The target was the HigA family addiction module antidote protein from Methylobacterium.

Target sequence: MSTVYRLENPCHPGGFLRRNIFEPNNLTVMGMASMLGITRQSLSDFLNEKTGLNAELAFRIEKAFGFNMEMMMEMQSRFDIALVRRREKKMQDELLARARSQPKKTGPQLVRTKPQIVASNRQRAAS

Starting antibody Fv, with heavy (HC) and light (LC) chains each numbered sequentially: VH: EVQLVQSGAEVKKPGASVKVSCKASGYTFIDYFMHWVRQAPGQGLEWIGYIILEGGYATYRRKFQGRVTMTADTSTSTVYMELSSLRSEDTAVYYCARDHGERRIGFAADYWGQGTLVTVSS VL: DVQVTQSPSSLSASVGDRVTITCRSSQSLLGVLNKYALSWYLHKPGKAPQLLIYEASKRLSGVPDRFSGSGSGTDFTLTISSLQPEDFATYYCQQTYSTPFTFGQGTKVEIK

Predicted structure:
């Protein structure tokens, strides 16, 4: 039998690094930004989850802290996907609106749209 | 008291898969990383990979990439390592080992499971 | 990949002897906060490995003070100041500077 961990709330790699490395070791943003070769603001934004991980930062993190670059990029990807899933309804509505604004390809019109027949008491499967 | 208790010995044929479990107790499971290490008869220790329990992210040594999967069940504080397409050279004792969590920098395995012998023979 | 090589591969010693094992890395193991990503383990047949030293020189709590680690850069040493009967085992260094976290080939310490 296989037991697979299901990730309900994937973490952002910036938050992961802040909680697991920076805070327990009392690392400063200024000191670590210098070591990583990035600006203090860029590191701060990343640790506070305002910006995402790119491959160049992932490489620098791997050299500084030993976390595998591919693994950290997977963490970012799963976080991004989860964020989109939380907004799925809004994004679906936006895409549908764009599809409705596209010019329709119409052939010869033989039959107008039929009126809907009212009063199907179809139960609950629509919920 | 920190304990890592592994599943029992396994005998497998070439081409099969094995899934070894490692149940952790005595500490906050998701706060630590878990390594897997093996030792074939007459050989030294070989690092297989590790899993970050917060989120279930794993890294594997390249020679195992594609054949190994590490997973965890936080509700039971259990880590699993599955190795597929077994070969005779996969015969080894497999260990789970907890990374020293408060350090996170410099990785070191402070507590080890008792080991699980996996024998691959025809 | 970072490789670590131990020497000697084996040695014979008597109780009370001073024992020194070396570990050489293919590159510097100096990491964040000037910490060396090098650990030493003790392993006896039929038992799980035991962590002795981490960060090249820090002794894990509960490890006897006859065990000490030293070194920097690429060259590291485990010293047992007065060998005890329970110290006859195989010793491994491991680098944890970058994945894969490779072990040395081991040094077997045998009774003379």
């Amino acid at each position: 039998m296989s037991t697979v961990y299901r990730l309900e709330n994937p973490c952002h790699p910036g938050g992961f690094l802040r909680r697991n490395i920076f805070e327990p070791n009392n690392l400063t943003v200024m000191g670590m930004a210098s070591m990583l070769g990035i600006t203090r603001q860029s590191l701060s934004d990343f640790l506070n989850e305002k910006t995402g991980l790119n491959a160049e930062l992932a490489f620098r993190i791997e050299k500084a802290f030993g976390f595998n670059m591919e693994m950290m990029m997977e963490m970012q990807s799963r976080f991004d996907i989860a964020l989109v899933r939380r907004r799925e309804k809004k994004m679906q509505d936006e895409l549908l609106a764009r599809a409705r604004s596209q010019p329709k390809k119409t052939g010869p019109q033989l039959v107008r749209t039929k009126p809907q027949i009212v009063a199907s008491n179809r139960q609950r499967a629509a919920s | 008291e920190v304990q890592l208790v592994q599943s029992g010995a396994e005998v497998k044929k070439p081409g099969a898969s094995v899934k070894v479990s490692c149940k952790a107790s005595g500490y906050t499971f998701i706060d630590y990383f878990m390594h897997w290490v093996r030792q074939a008869p007459g050989q030294g220790l070989e690092w297989i990979g590790y899993i970050i329990l917060e989120g279930g992210y794993a890294t594997y040594r390249r020679k195992f990439q594609g054949r190994v999967t590490m997973t965890a069940d936080t509700s039971t504080s259990t880590v699993y390592m599955e190795l597929s397409s077994l070969r005779s050279e996969d015969t080894a004792v497999y260990y789970c080992a907890r990374d020293h969590g408060e350090r996170r920098i410099g990785f070191a395995a402070d507590y080890w499971g008792q080991g699980t012998l996996v024998t691959v023979s025809s | 990949d970072v490789q670590v090589t131990q020497s000697p591969s084996s040695l014979s010693a008597s109780v009370g002897d001073r024992v020194t094992i070396t570990c050489r890395s293919s590159q510097s193991l100096l990491g964040v906060l000037n910490k060396y990503a090098l650990s030493w383990y003790l392993h006896k047949p039929g038992k799980a490995p035991q962590l002795l030293i981490y960060e090249a020189s820090k002794r894990l709590s509960g490890v006897p003070d006859r065990f000490s680690g030293s070194g920097s850069g690429t060259d590291f040493t485990l010293t047992i100041s007065s060998l005890q009967p329970e110290d006859f085992a195989t010793y491994y260094c491991q680098q944890t500077y970058s994945t894969p976290f490779t072990f040395g080939q081991g040094t077997k310490v045998e009774i003379k």

All structures and binding effects described here are computed estimates that only experiments could confirm.

The first design combined HC Y50W, HC F107Q and LC K35Y. HC Y50 had rested against target M71 and HC F107 against target G66 and F67, while LC K35 had no stable contact. The modelled interaction was essentially unchanged, so the starting antibody remained the template, the best design so far. The pose shifted and none of the new residues engaged the target, leaving the tolerance unexplained.

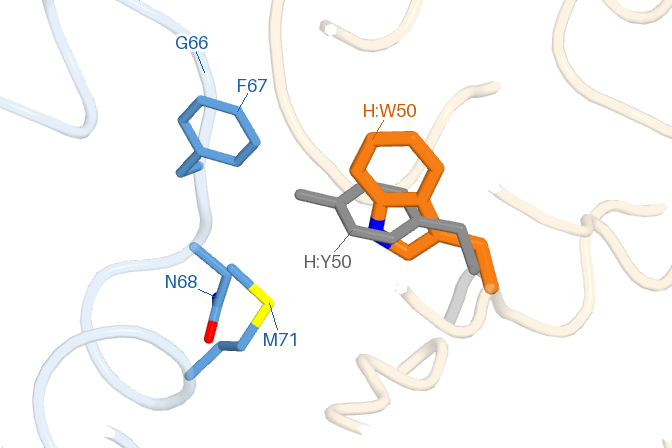
HC Y50W near target G66, F67, N68 and M71, with the old side chain gray, the new one orange and target residues blue. Here and below, any dashes link polar atoms that lie close in one sampled model; the description keeps to bonds found in a majority of the models.

Next came HC Y50R, HC I105N and LC V32W, replacing residues that touched, respectively, target M71, target I21 and N25, and target M35, A64 and F65. The modelled interaction weakened. No reliable pose emerged, but polar side chains plausibly suited these largely hydrophobic surfaces poorly.

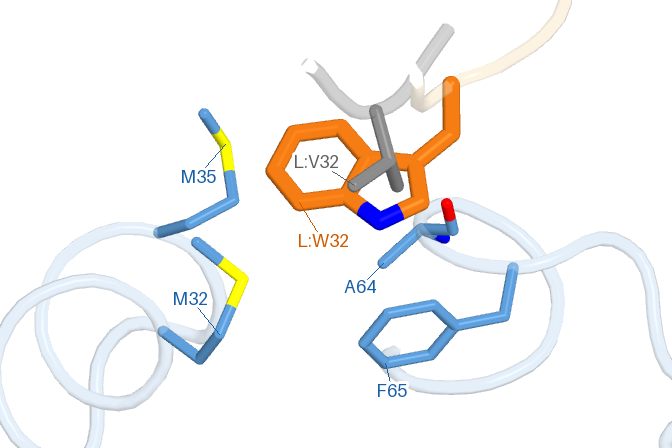
LC V32W beside target M32, M35, A64 and F65.

HC R103T was paired with LC T99Q. The arginine had formed a backbone hydrogen bond to target N25, and the threonine had grazed target E62, G66 and N68. This pair strengthened the modelled interaction and entered the template. HC T103 kept the bond, which needs no particular side chain, and LC Q99 only brushed target G66 and N68, so the contacts did not explain the gain.

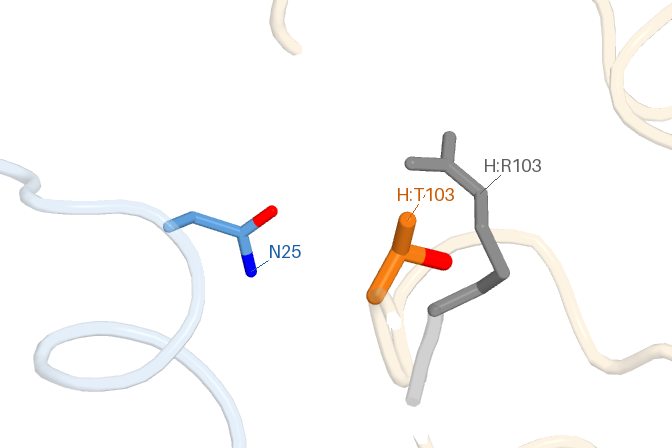
HC R103T next to target N25.

The following design carried HC G55M, G56S and F107L. Both glycines had skimmed target L7, and the phenylalanine had lain against target F67. The modelled interaction became far weaker. The complex could not be placed reliably. Glycine permits backbone angles that other residues resist, so CDR-H2 may have been distorted, though the leucine could also have contributed.

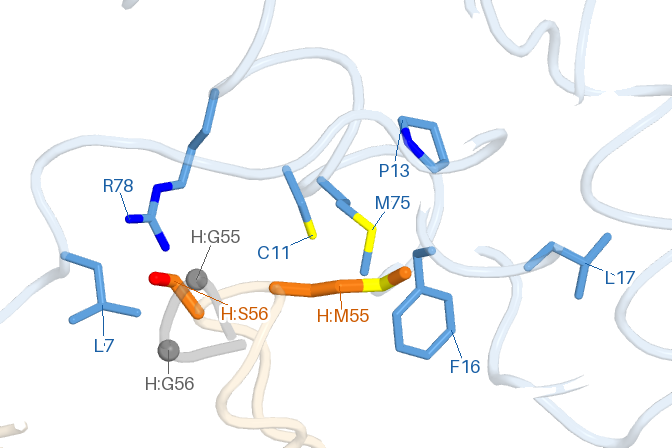
HC G55M and G56S, laid onto the template's pose, near target L7, C11, F16 and R78.

HC D31N and LC V32H altered a marginal contact with target N20 and the valine lying on target M35, A64 and F65. The strength of the modelled interaction hardly moved, and the template was retained. HC N31 made no lasting contact, while LC H32 met target K63, A64 and F65, apparently exchanging one packing arrangement for a comparable one.

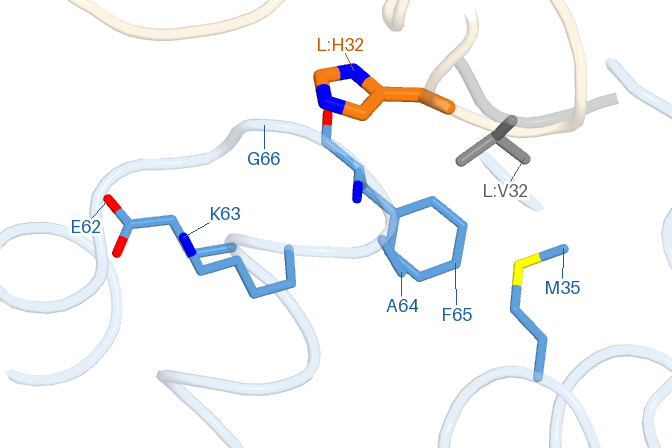
LC V32H among target M35, K63, A64 and F65.

HC E102A, LC G31N and LC Y97R followed. Of the old residues, only HC E102 had reached the target, lightly, at P24. A stronger modelled interaction made this the new template. LC R97 hydrogen-bonded to the backbone of target K63, and HC I105 gained packing against target F65 and F67. Arginine's long reach was a likely contributor, since the other new residues made no stable contact, but it was never tested alone.

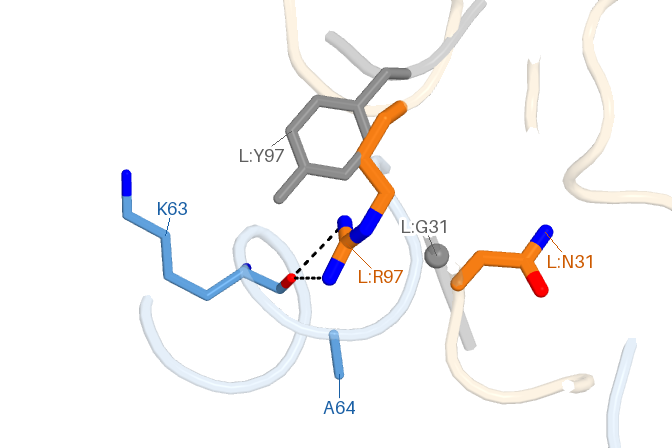
LC Y97R and G31N with target K63 and A64.

HC I30T, HC G101E and LC L60A all replaced residues lacking persistent target contacts. The modelled interaction stayed about level, and none was adopted. LC Q99 gained packing on target N68, but the new residues remained unengaged, which probably limited their effect.

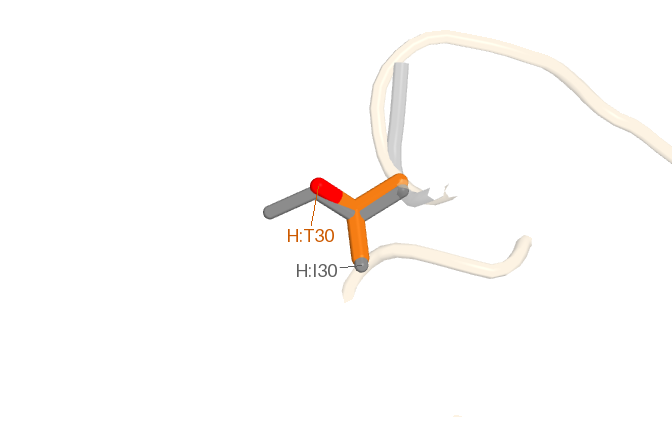
HC I30T, with no target residue close enough to draw.

Another design joined HC T103S and LC N34G to the reversion LC Q99T. HC T103 had bonded through its backbone to target N25, LC Q99 had bonded to the backbone of target G66, and LC N34 had no regular partner. There was no appreciable change in the modelled interaction, so the template stood. Serine preserved the first bond while LC T99 lost the second, suggesting that the glutamine's bond was dispensable.

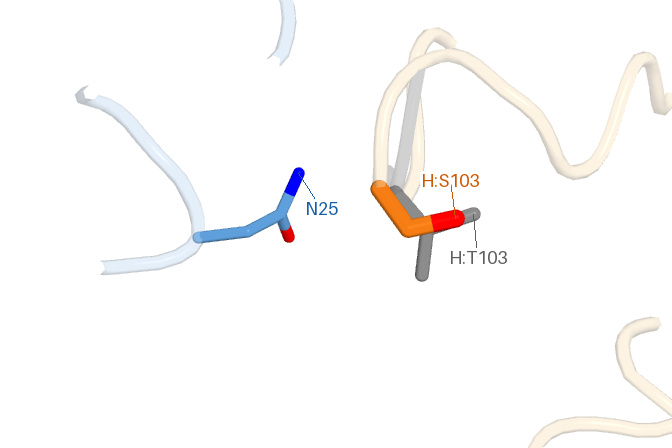
HC T103S next to target N25.

HC Y32H, HC G101E and LC A37L changed positions that had no stable contact with the target. The modelled interaction grew stronger, and all three were carried forward. They still made no direct contact, but HC T103 now packed against target P24 and LC V32 against target M32, while HC R104 lost packing on target N20 and I21. An indirect adjustment of the loops may have been responsible.

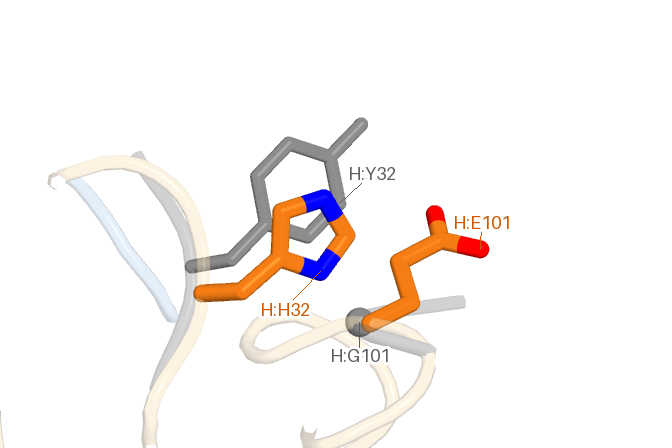
HC Y32H and G101E, with no target residue within drawing range.

HC A58T, T103P and I105V came next. The alanine had grazed target M71, the threonine had engaged target P24 and N25, and the isoleucine had nestled among target I21, F65 and F67. The result was a weaker modelled interaction. In a shifted pose, HC P103 lacked the backbone bond, HC V105 reached only target I21, and HC F107 lost its packing. Proline's rigid backbone, which has no amide hydrogen, and valine's shorter reach were both plausible causes.

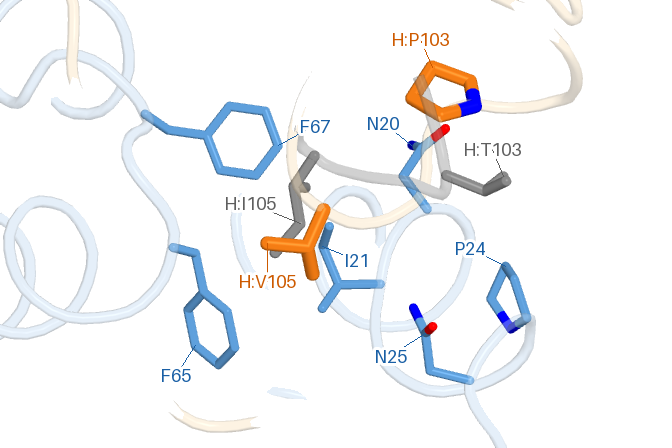
HC I105V and T103P near target I21, P24, N25, F65 and F67.

With HC F33W, E54I and Y57F, the outgoing residues had respectively packed against target F67, brushed target R19, and spanned target M71, E74, M75 and R78. The modelled interaction lost strength. HC W33 touched target F16 and F67, and HC F57 kept the tyrosine's partners, but HC I54 had none. Removing a negative charge near target R19 may have been costly.

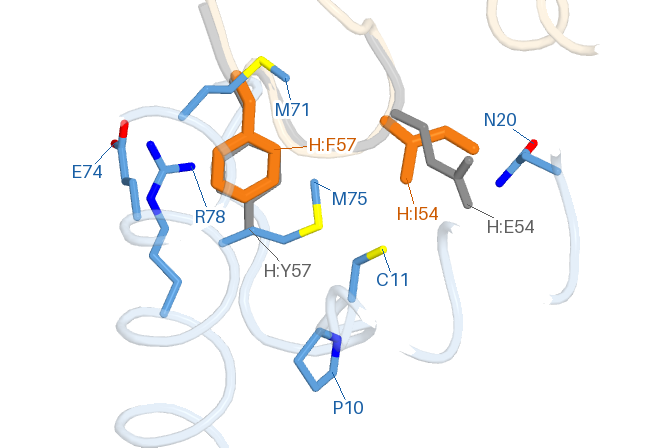
HC Y57F and E54I with target C11, N20, M71, E74, M75 and R78.

HC F33H, G56R and F107E replaced an unengaged glycine and two rings lying on target F67, with HC F107 also covering target G66. These substitutions weakened the modelled interaction. The pose moved and HC R56 formed a salt bridge with target E8, but HC H33 and E107 lost contact. The new charge pair apparently could not offset the lost hydrophobic packing.

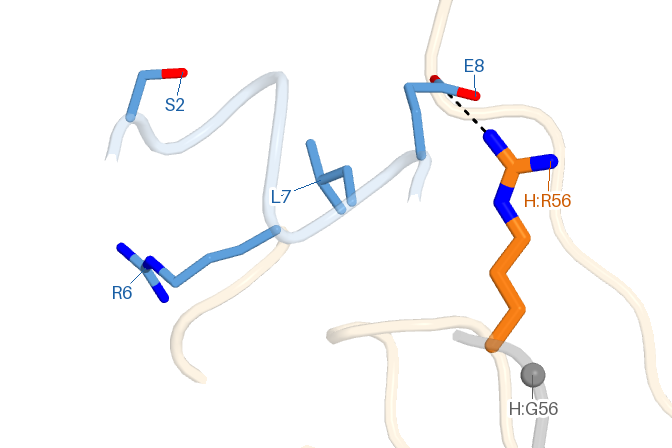
HC G56R near target S2, R6, L7 and E8.

HC Y57F was then combined with HC F107I and LC L33I. The tyrosine had lain along the target helix from M71 to R78, the phenylalanine on target G66 and F67, and the leucine on target N25 and L27. The modelled interaction came out weaker. HC F57 and LC I33 retained their partners, but the pose shifted, HC I107 disengaged, and HC I105 lost target F65 and F67. A branched side chain perhaps fitted poorly where the flat ring had been.

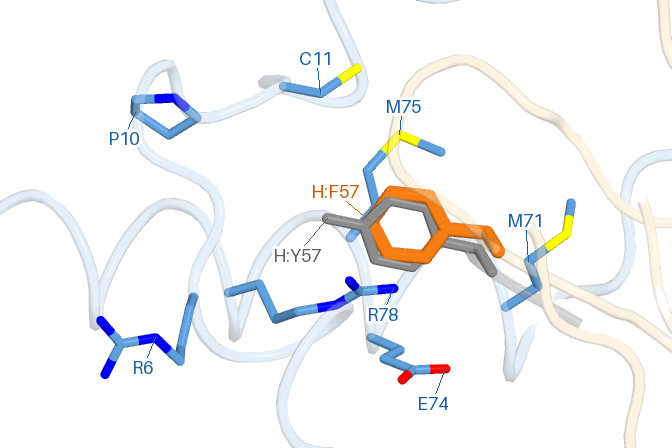
HC Y57F against target M71, E74, M75 and R78.

HC Y50M, HC I52T and LC Q99Y affected, in turn, packing on target M71, packing on target F16 and M71, and the bond to the backbone of target G66. Strength fell in the modelled interaction. The pose changed, with LC Y99 bonding to the backbones of target G66 and N68, HC M50 only grazing target M71, and HC T52 sitting among target F16, F67 and M71. Looser packing and a hydroxyl in hydrophobic surroundings may have outweighed the added bonding.

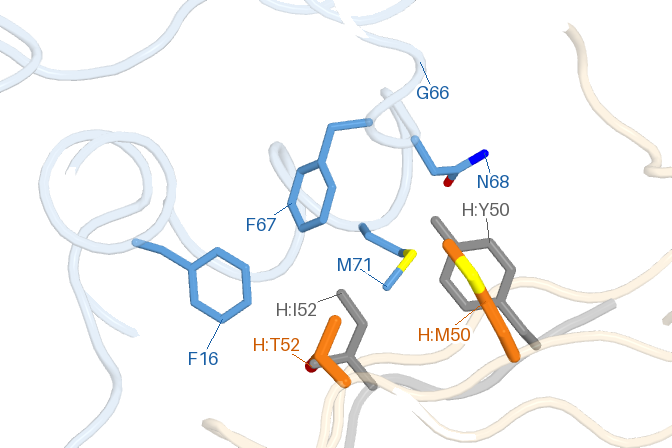
HC I52T and Y50M near target F16, F67 and M71.

HC Y50F, Y57T and A58T all lay near target M71. Both tyrosines had packed against it, HC Y57 also reaching target E74, M75 and R78, while the alanine had only skimmed it. The modelled interaction strengthened, and the template took all three. HC F50 kept its packing, HC T57 covered target M71, E74 and M75, and HC T58 stayed peripheral. HC E54 gained packing on target C11, as did LC Q99 on target N68. Trimming the tyrosines possibly let the antibody settle more closely.

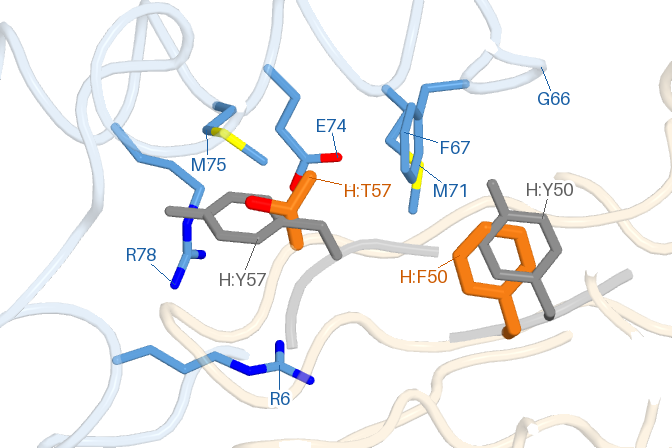
HC Y57T and Y50F with target F67, M71, E74, M75 and R78.

HC E54D, HC T58W and LC Q99K were tried together. The glutamate had engaged target C11, R19 and N20, the threonine had brushed target M71 and E74, and the glutamine had hydrogen-bonded to target G66 and N68. A much weaker modelled interaction resulted. HC D54 kept the salt bridge to target R19 and the bond to target N20 but no longer packed on target C11, and LC K99 lost the glutamine's bonds. HC W58 made only glancing contact, and its bulk may have driven the accompanying shift in pose.

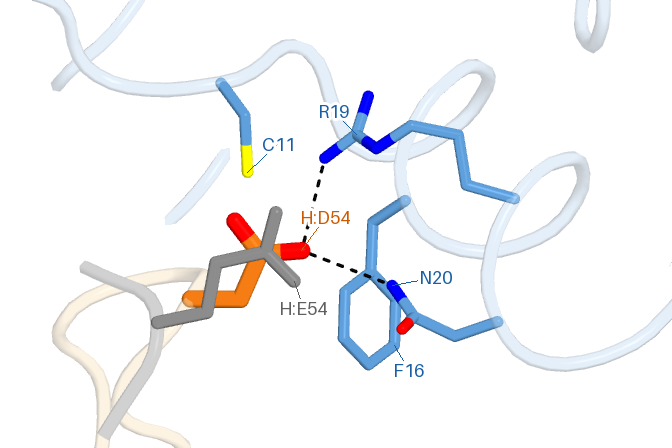
HC E54D beside target C11, F16, R19 and N20.

The best design overall therefore carried HC Y32H, Y50F, Y57T, A58T, G101E, E102A and R103T, with LC G31N, A37L, Y97R and T99Q. Its modelled interaction was far stronger than the starting antibody's, and its interface was confidently predicted.

Final sequence: VH: EVQLVQSGAEVKKPGASVKVSCKASGYTFIDHFMHWVRQAPGQGLEWIGFIILEGGTTTYRRKFQGRVTMTADTSTSTVYMELSSLRSEDTAVYYCARDHEATRIGFAADYWGQGTLVTVSS VL: DVQVTQSPSSLSASVGDRVTITCRSSQSLLNVLNKYLLSWYLHKPGKAPQLLIYEASKRLSGVPDRFSGSGSGTDFTLTISSLQPEDFATYYCQQTRSQPFTFGQGTKVEIK

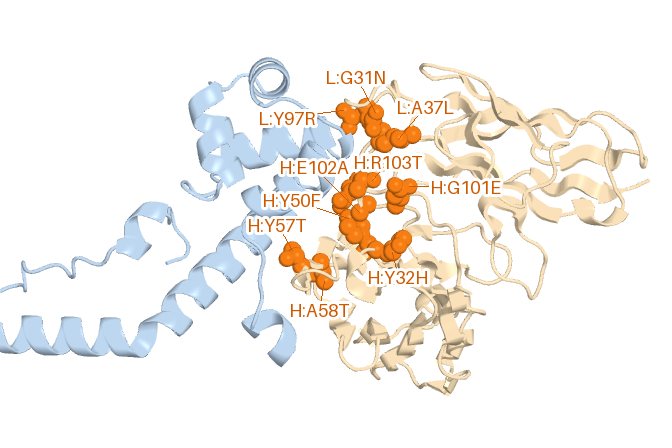
The final complex, with the target pale blue, the antibody pale orange and side chains that differ from the start as orange spheres.

For this target, the predictions favored a hydrophobic center: rings at HC 33, 50 and 107 and isoleucines at HC 52 and 105, covering target F16, I21, F65, F67 and M71. LC V32 and L33 extended that surface toward target M35 and L27, while a compact threonine sufficed at HC 57. Around it, they favored glutamate at HC 54 for target R19 and N20, a long hydrogen-bond donor at LC 97 for the backbone of target K63, glutamine or threonine at LC 99, and a small residue at HC 103 whose backbone could bond to target N25. Although grouped substitutions left individual effects uncertain, the predictions argued against proline at HC 103, smaller or polar residues at HC 52 and 105, bulk at HC 58, replacing the glycines at HC 55 and 56, and most replacements of HC F107.